Student: The target is a DUF4352 domain-containing protein from Dokdonella: MIAQSLRRVGWRQWVWVVIGLALIVLMRKNMLSYDERLAPLPVHGALEQRVVGRTFAVTVKGFRLARSYKTAGGWVSRQQTLVLKTPGIWMSTVVSLEAFQQPVGAVSARVRAADGSYYTAGASDRPTVKGVNLTGEPVLPGLPQNGAYFFELPPAQLVGAHLEFFTAPHVPGSNDALVDIDLGLDKAKVDELVAKAPDEVSLLP

The starting nanobody, numbered sequentially, is: DVQLQESGGGLVQAGGSLRLSCAASGSTIDNYDVGWWRQAPGKEREFVARIYGNALTYLADSVKGRFTISIDSAENTLALQMNRLKPEDTAVYYCFAVDIFEYWGQGTQVTVSS

In silico complex, binder last:
Amino acid sequence: MIAQSLRRVGWRQWVWVVIGLALIVLMRKNMLSYDERLAPLPVHGALEQRVVGRTFAVTVKGFRLARSYKTAGGWVSRQQTLVLKTPGIWMSTVVSLEAFQQPVGAVSARVRAADGSYYTAGASDRPTVKGVNLTGEPVLPGLPQNGAYFFELPPAQLVGAHLEFFTAPHVPGSNDALVDIDLGLDKAKVDELVAKAPDEVSLLP
Amino acid sequence: DVQLQESGGGLVQAGGSLRLSCAASGSTIDNYDVGWWRQAPGKEREFVARIYGNALTYLADSVKGRFTISIDSAENTLALQMNRLKPEDTAVYYCFAVDIFEYWGQGTQVTVSS
Repeated sequence: MIAQSLRRVGWRQWVWVVIGLALIVLMRKNMLSYDERLAPLPVHGALEQRVVGRTFAVTVKGFRLARSYKTAGGWVSRQQTLVLKTPGIWMSTVVSLEAFQQPVGAVSARVRAADGSYYTAGASDRPTVKGVNLTGEPVLPGLPQNGAYFFELPPAQLVGAHLEFFTAPHVPGSNDALVDIDLGLDKAKVDELVAKAPDEVSLLP
Repeated sequence: DVQLQESGGGLVQAGGSLRLSCAASGSTIDNYDVGWWRQAPGKEREFVARIYGNALTYLADSVKGRFTISIDSAENTLALQMNRLKPEDTAVYYCFAVDIFEYWGQGTQVTVSS
């Protein structure tokens, strides 16, 4: 009698534990499905908005076009300054990066054109601005890391372009750390920005 | 370096107008993405208006149709024309400029009485 009563009470408690665990699993599945539905396009076009990804957040504070940069010559050039020209146009973007609970490896940036072409920041070693370039720099928790990315691309590719941020080369099935920002650029806006782009921007201290 | 100095703030009646000015020195204002932010007491700093590349203007929804942002390249100044002011527009207004570094003015107080 007592042993059966204790066994029955144990079985009833076990049933409730199983139900509770099942509810937790179900809630977790719903949360994951909901997150996956929202992940592909988290932000439409709002510069100055803090965009929260899975492992880091990014705020795009501005972007500028330039026809050339003037920078320090470095080890490759015998001159003390170097003018970086391009057959297309230079674009800089100033951002703030935050890691949440753990350090994040270097956050890469690219421009995704409307036709699907990619223009990755730092694909060459140019321009190099000490203490400013975010390419190749890890992101630490607790303090926002401010800096810039630099892109070289044809001006027409800015029409309908997006600015994307990610922590590693994109791997199949991984959307975990991709942040996508619509720049909101139509042809008329791009033409105006290009027309007003300065001929040379100095990156010298 | 660019230095930014705001002016034109003050006390105004609801429905009135003010024109804020931001004088740039040490560099040409045309070299920067420029704009205005504001901060009301006890609130986070809030975007008001921006000019990208001396060309594209964006305004916050709360001020659209009432505020106008412009650059005067000859005077090296950024302006914010504020019309039909509301008590909710009461804040410290900051001038802001970005090239690859950020530059901020000291702020100017705007107070709109009801």

Tutor: All structures and binding outcomes here are computed predictions, not laboratory measurements.

Student: The first trial makes the edits A55F in CDR2 and F101G in CDR3. What happens?

Tutor: The starting design, our initial reference, has no reliable placement on the target, so the old contacts are unknown. The variant scores below it. It cannot be placed either, so contacts offer no explanation.

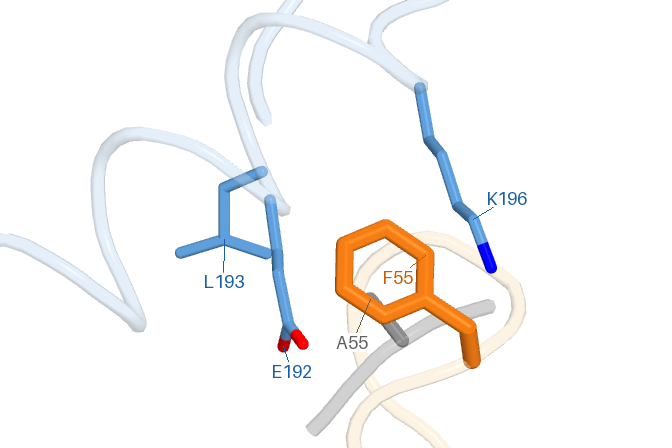
A55F near target Glu192, Leu193 and Lys196, with the old side chain gray, the new one orange and target residues blue. Dashes in these pictures mark polar contacts in a single prediction; only those that persist from model to model count as bonds in the text.

Student: What about Y58I in CDR2, where the tyrosine's contacts are likewise unknown?

Tutor: It is more likely to bind, by the model, and becomes the reference. A credible complex now appears, but binder Ile58 makes no consistent target contact, so the cause is unclear.

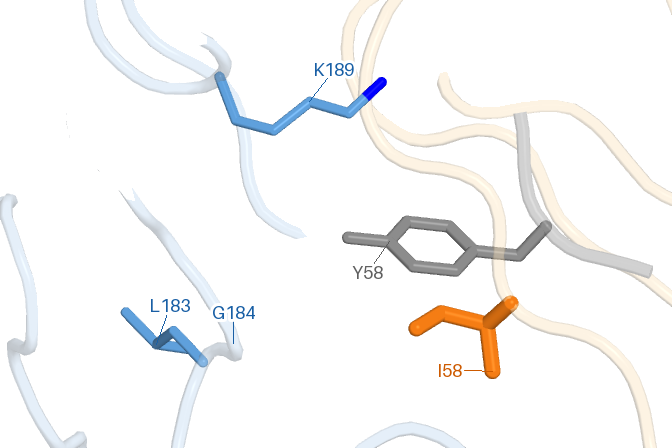
Y58I with target Leu183, Gly184 and Lys189.

Student: How do Y32D in CDR1 and D99S in CDR3 fare together?

Tutor: Binder Tyr32 hydrogen-bonds through its backbone to target Arg64, while binder Asp99 grazes target Arg64 and Val94. The pair scores far below the reference. No dependable complex remains, and neither edit can be blamed alone.

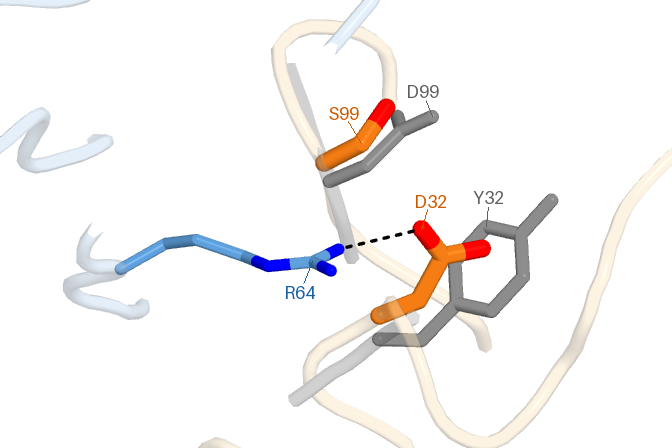
Y32D and D99S with target Arg64.

Student: And D33E, which lengthens an acid in CDR1?

Tutor: Binder Asp33 hydrogen-bonds to the backbone of target Phe63 and lies against target Arg64, forming a salt bridge. With glutamate, the design is predicted to bind much more weakly, and its placement becomes uncertain. The charge is unchanged, so side-chain length probably matters.

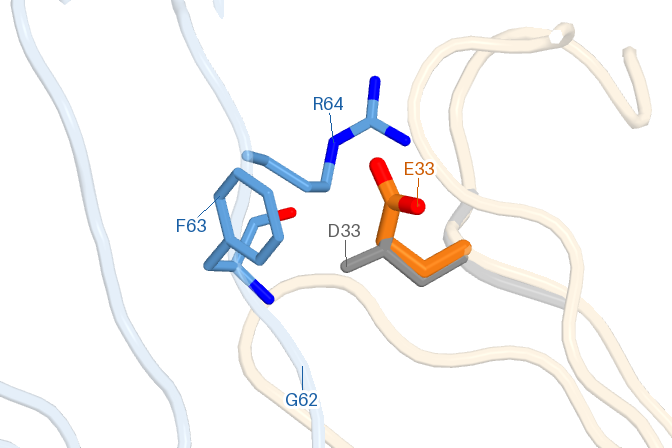
D33E, overlaid on the reference pose, with target Gly62, Phe63 and Arg64.

Student: What if D33G and D99N remove two acids?

Tutor: These replace the aspartate bonded to target Phe63 and Arg64, and the one brushing target Arg64 and Val94. By the model, binding is far less likely, with no clear pose. Losing binder Asp33's bonds is a plausible cause, though this trial does not isolate it.

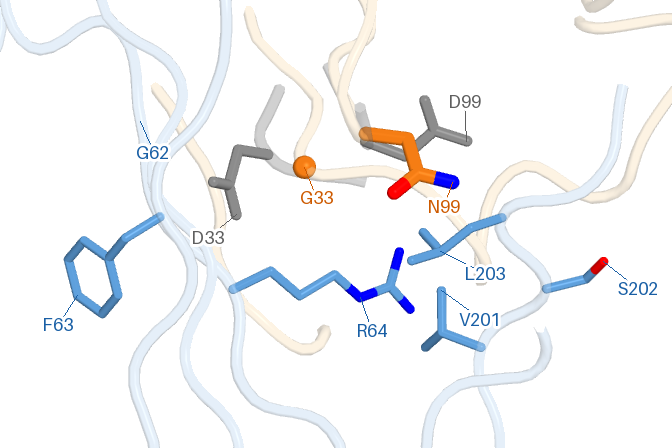
D33G and D99N with target residues including Phe63, Arg64 and Leu203.

Student: What does N31I do in CDR1?

Tutor: Binder Asn31 makes a backbone hydrogen bond to target Arg64. The edit scores far below the reference and leaves the pose unresolved. Isoleucine has the same backbone atoms, so its branched side chain may disturb the loop's shape.

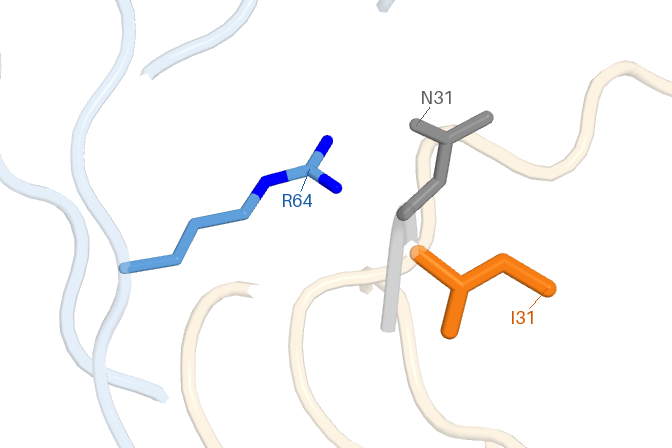
N31I beside target Arg64.

Student: And D30Y, next door?

Tutor: Binder Asp30 only skims target Arg64. The variant scores about level with the reference and is not kept. Binder Tyr30 gains a backbone hydrogen bond to that arginine, and binder Leu56 meets target Leu185, so added contacts need not improve a prediction.

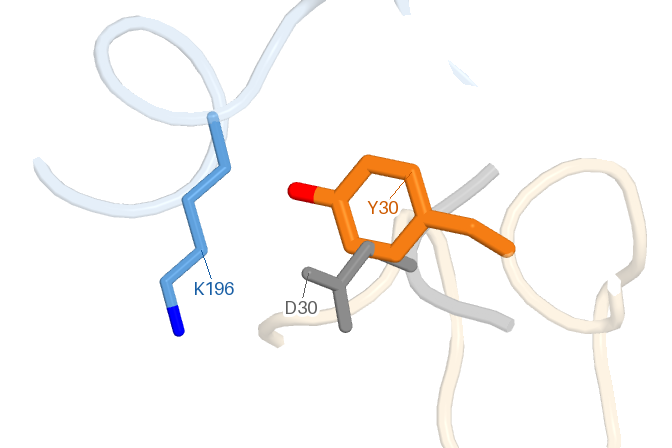
D30Y with target Lys196.

Student: How does I100K in CDR3 turn out?

Tutor: Binder Ile100 rests against target Val132, Phe150 and Leu203. The lysine variant is predicted to bind more weakly and has no trustworthy pose. Those neighbours are hydrophobic, so burying a charge among them is probably costly.

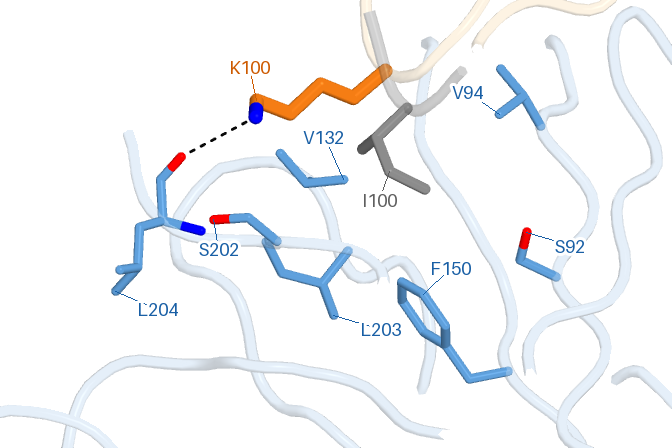
I100K among target residues including Val132, Phe150 and Leu203.

Student: What about Y52T in CDR2?

Tutor: Binder Tyr52 lies across target Leu47, Glu48, Gly62 and Phe63, and hydrogen-bonds to that glutamate. Threonine makes binding much less likely, by the model, and no convincing complex emerges. It is probably too short to cover the surface the ring spans.

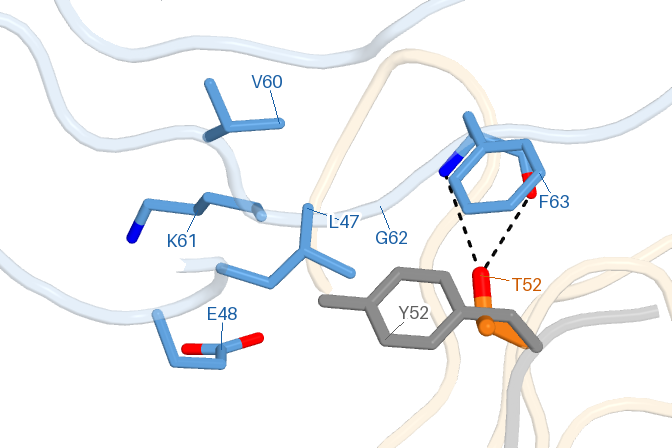
Y52T with target residues including Leu47, Glu48, Gly62 and Phe63.

Student: And G53I, immediately after it?

Tutor: Binder Gly53 lightly touches target Leu193 and Lys196, on a helix. This design scores far below the reference and cannot be placed reliably. Isoleucine may not fit, or the turn may need backbone angles that favor glycine.

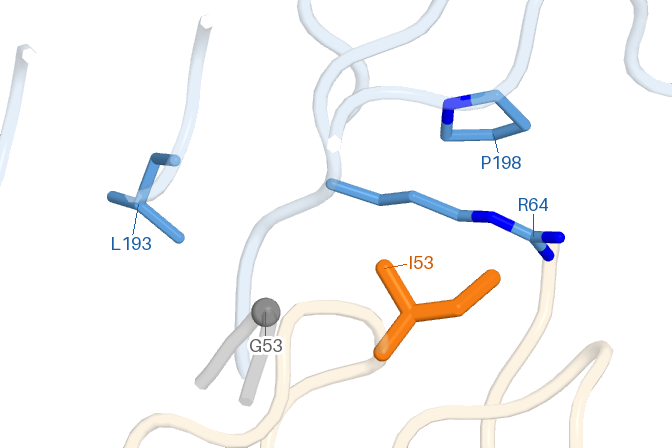
G53I with target Arg64, Leu193 and Pro198.

Student: What happens when N54G comes with I100F?

Tutor: Binder Asn54 leans on target Lys196 and makes a backbone hydrogen bond to it, while binder Ile100 touches target Val132, Phe150 and Leu203. The pair is predicted to bind much more tightly and becomes the reference. Binder Gly54 keeps the backbone bond, and binder Phe100 keeps isoleucine's partners while adding target Ser92 and Ala148. Binder Leu56 also reaches target Leu185. The ring plausibly fills the hydrophobic patch better, although the two edits share the result.

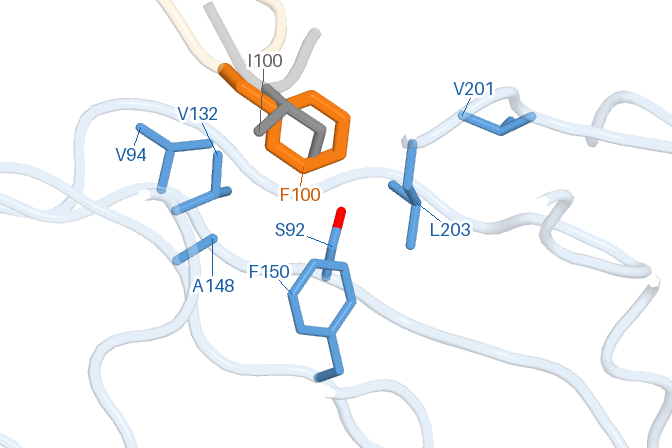
I100F with target residues including Ser92, Val132, Ala148, Phe150 and Leu203.

Student: How does A55H compare with that reference?

Tutor: Binder Ala55 sits against target Glu192 and Leu193. Histidine scores far below, with no settled pose. Room beside the helix is probably limited, which would also fit the earlier trial containing A55F.

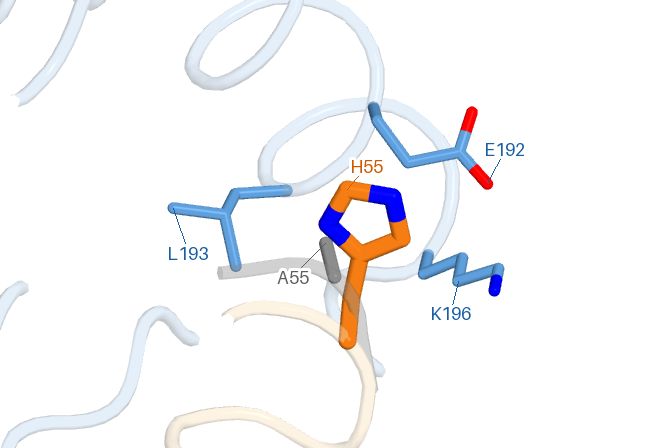
A55H with target Glu192, Leu193 and Lys196.

Student: What about R50Y in CDR2 together with D99P?

Tutor: Binder Arg50 lies against target Glu48, forms a salt bridge with it, and hydrogen-bonds to the backbone of target Lys61. Binder Asp99 still grazes target Arg64 and Val94. The model finds this variant far less likely to bind and cannot position it confidently. A rigid ring may fit poorly, or proline may distort CDR3; the effects cannot be separated.

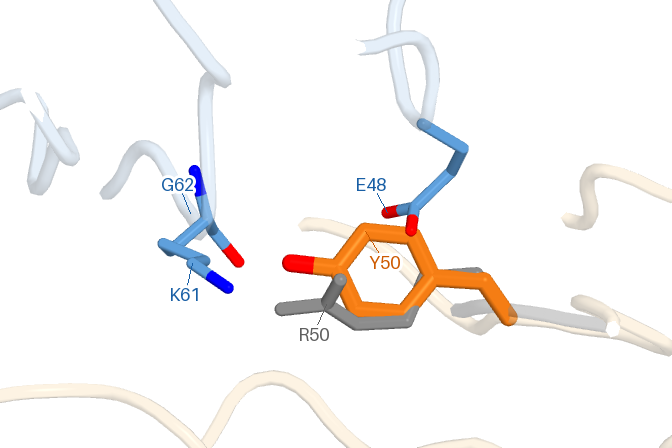
R50Y, overlaid on the reference pose, with target Glu48, Lys61 and Gly62.

Student: And Y52F, which removes just a hydroxyl?

Tutor: In this reference, binder Tyr52 covers target Leu47, Gly62 and Phe63 and hydrogen-bonds to target Glu48. Predicted binding is essentially unchanged, so tyrosine stays. Phenylalanine touches all of them without the hydrogen bond. Taken with Y52T, this suggests the ring matters more than the hydroxyl.

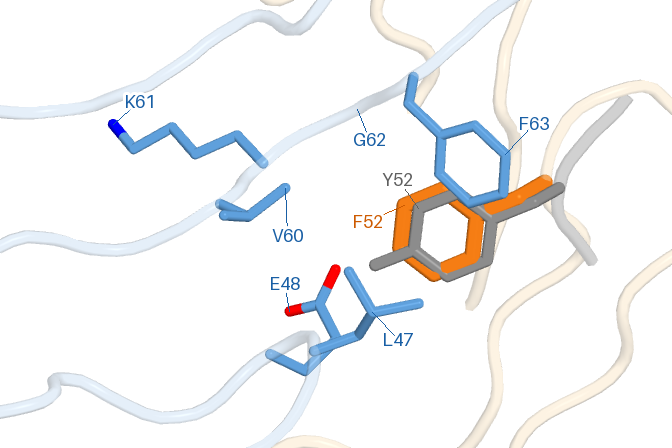
Y52F with target residues including Leu47, Glu48, Gly62 and Phe63.

Student: What do R50I and G54N do together?

Tutor: Binder Arg50 has its salt bridge to target Glu48 and its bond to target Lys61, while binder Gly54 bonds through its backbone to target Lys196. The pair scores above the reference and replaces it. Binder Ile50 touches target Glu48 without either polar link, and the restored asparagine keeps the backbone bond. Binder Phe100 gains target Val201, while binder Ile58 loses a contact it had acquired with target Leu47. The salt bridge thus seems dispensable, and compact isoleucine may fit better than tyrosine, but neither edit earns sole credit.

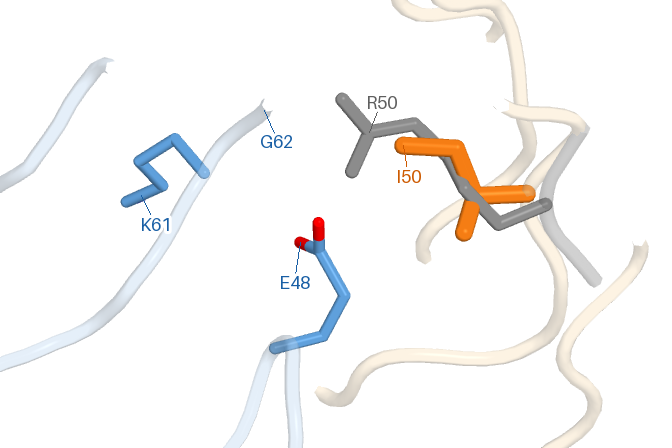
R50I with target Glu48, Lys61 and Gly62.

Student: How does E102P fare in CDR3?

Tutor: Binder Glu102 rests on target Lys61 and forms a salt bridge with it. Much weaker binding is predicted with proline, and the pose becomes unreliable. The lost charge pair, a constrained backbone or both could be responsible.

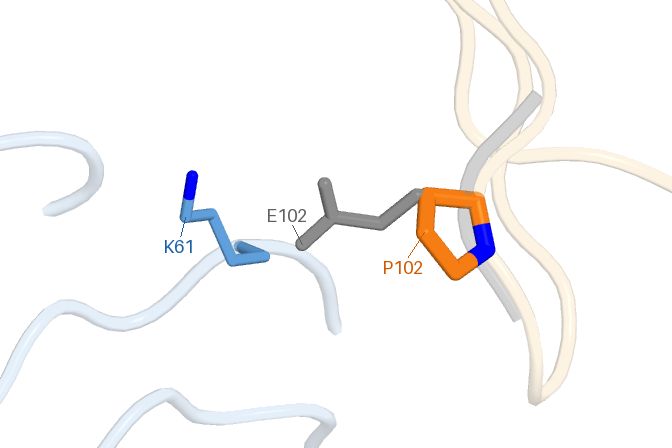
E102P, overlaid on the reference pose, with target Lys61.

Student: And V98L, in the same loop?

Tutor: Binder Val98 contacts target Val94. The leucine design is predicted to bind more tightly and is carried forward as the reference. Binder Leu98 touches target Lys61 as well as Val94, probably because its extra length spans those strand residues. Elsewhere, packing is lost between binder Leu56 and target Phe63, binder Phe100 and target Val201, and binder Glu102 and target Lys61, though that salt bridge persists.

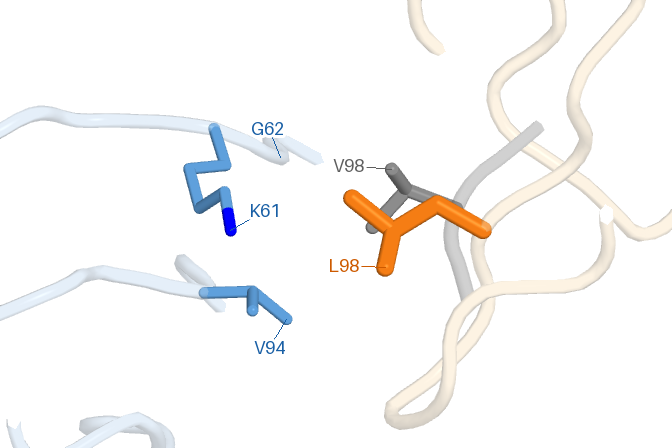
V98L with target Lys61, Gly62 and Val94.

Student: What about D33R with F100L?

Tutor: Binder Asp33 bonds to target Phe63's backbone and touches target Arg64, while binder Phe100 nestles among target Ser92, Val132, Ala148, Phe150 and Leu203. The variant scores far below the reference and lacks a credible pose. The new arginine may repel target Arg64, and leucine may underfill the patch; either could contribute.

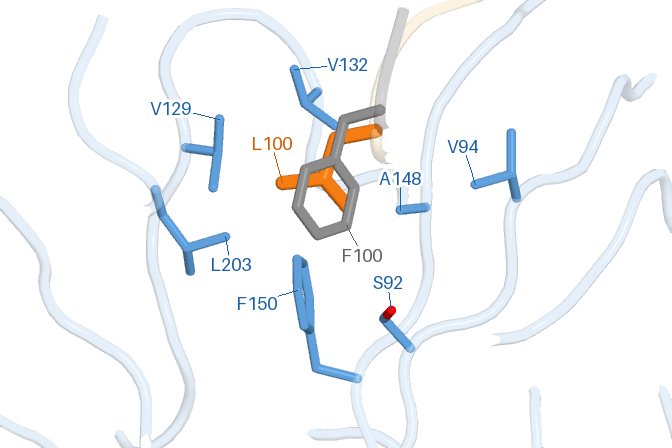
F100L with target residues including Ser92, Val132, Ala148, Phe150 and Leu203.

Student: Which design comes out best overall?

Tutor: The one carrying R50I, Y58I, V98L and I100F, which scores far above the start and has a confidently predicted interface: DVQLQESGGGLVQAGGSLRLSCAASGSTIDNYDVGWWRQAPGKEREFVAIIYGNALTILADSVKGRFTISIDSAENTLALQMNRLKPEDTAVYYCFALDFFEYWGQGTQVTVSS

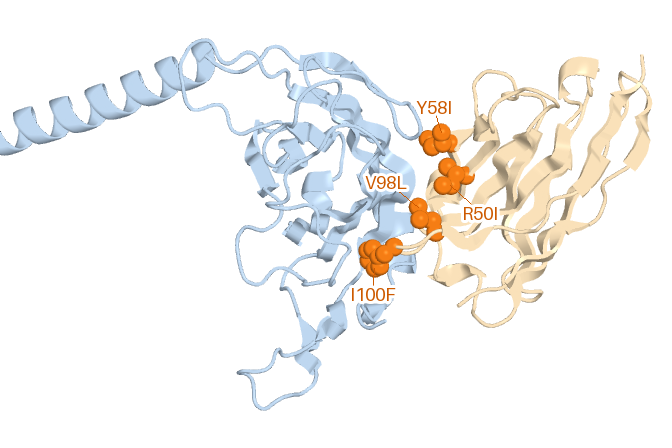
The whole final complex, with the target pale blue, the binder pale orange and side chains that differ from the start as orange spheres.

Student: So what does this target want from a binder?

Tutor: The predictions favor hydrophobic packing from CDR3: phenylalanine at binder position 100 against target Val132, Phe150 and Leu203, and leucine at 98 against target Lys61 and Val94. They also favor a short acid at binder position 33, beside target Phe63 and Arg64, and glutamate at 102, paired with target Lys61.

In CDR2, they favor an aromatic ring at 52, accept isoleucine at 50, and prefer small residues at 53 and 55, facing the target helix. Binder Asn31 is worth keeping, and binder Ile58 helps for reasons the contacts do not reveal.

They argue against lysine in the hydrophobic patch, a longer acid at binder position 33, losing the ring at 52, bulk at 53 or 55, and proline at 102.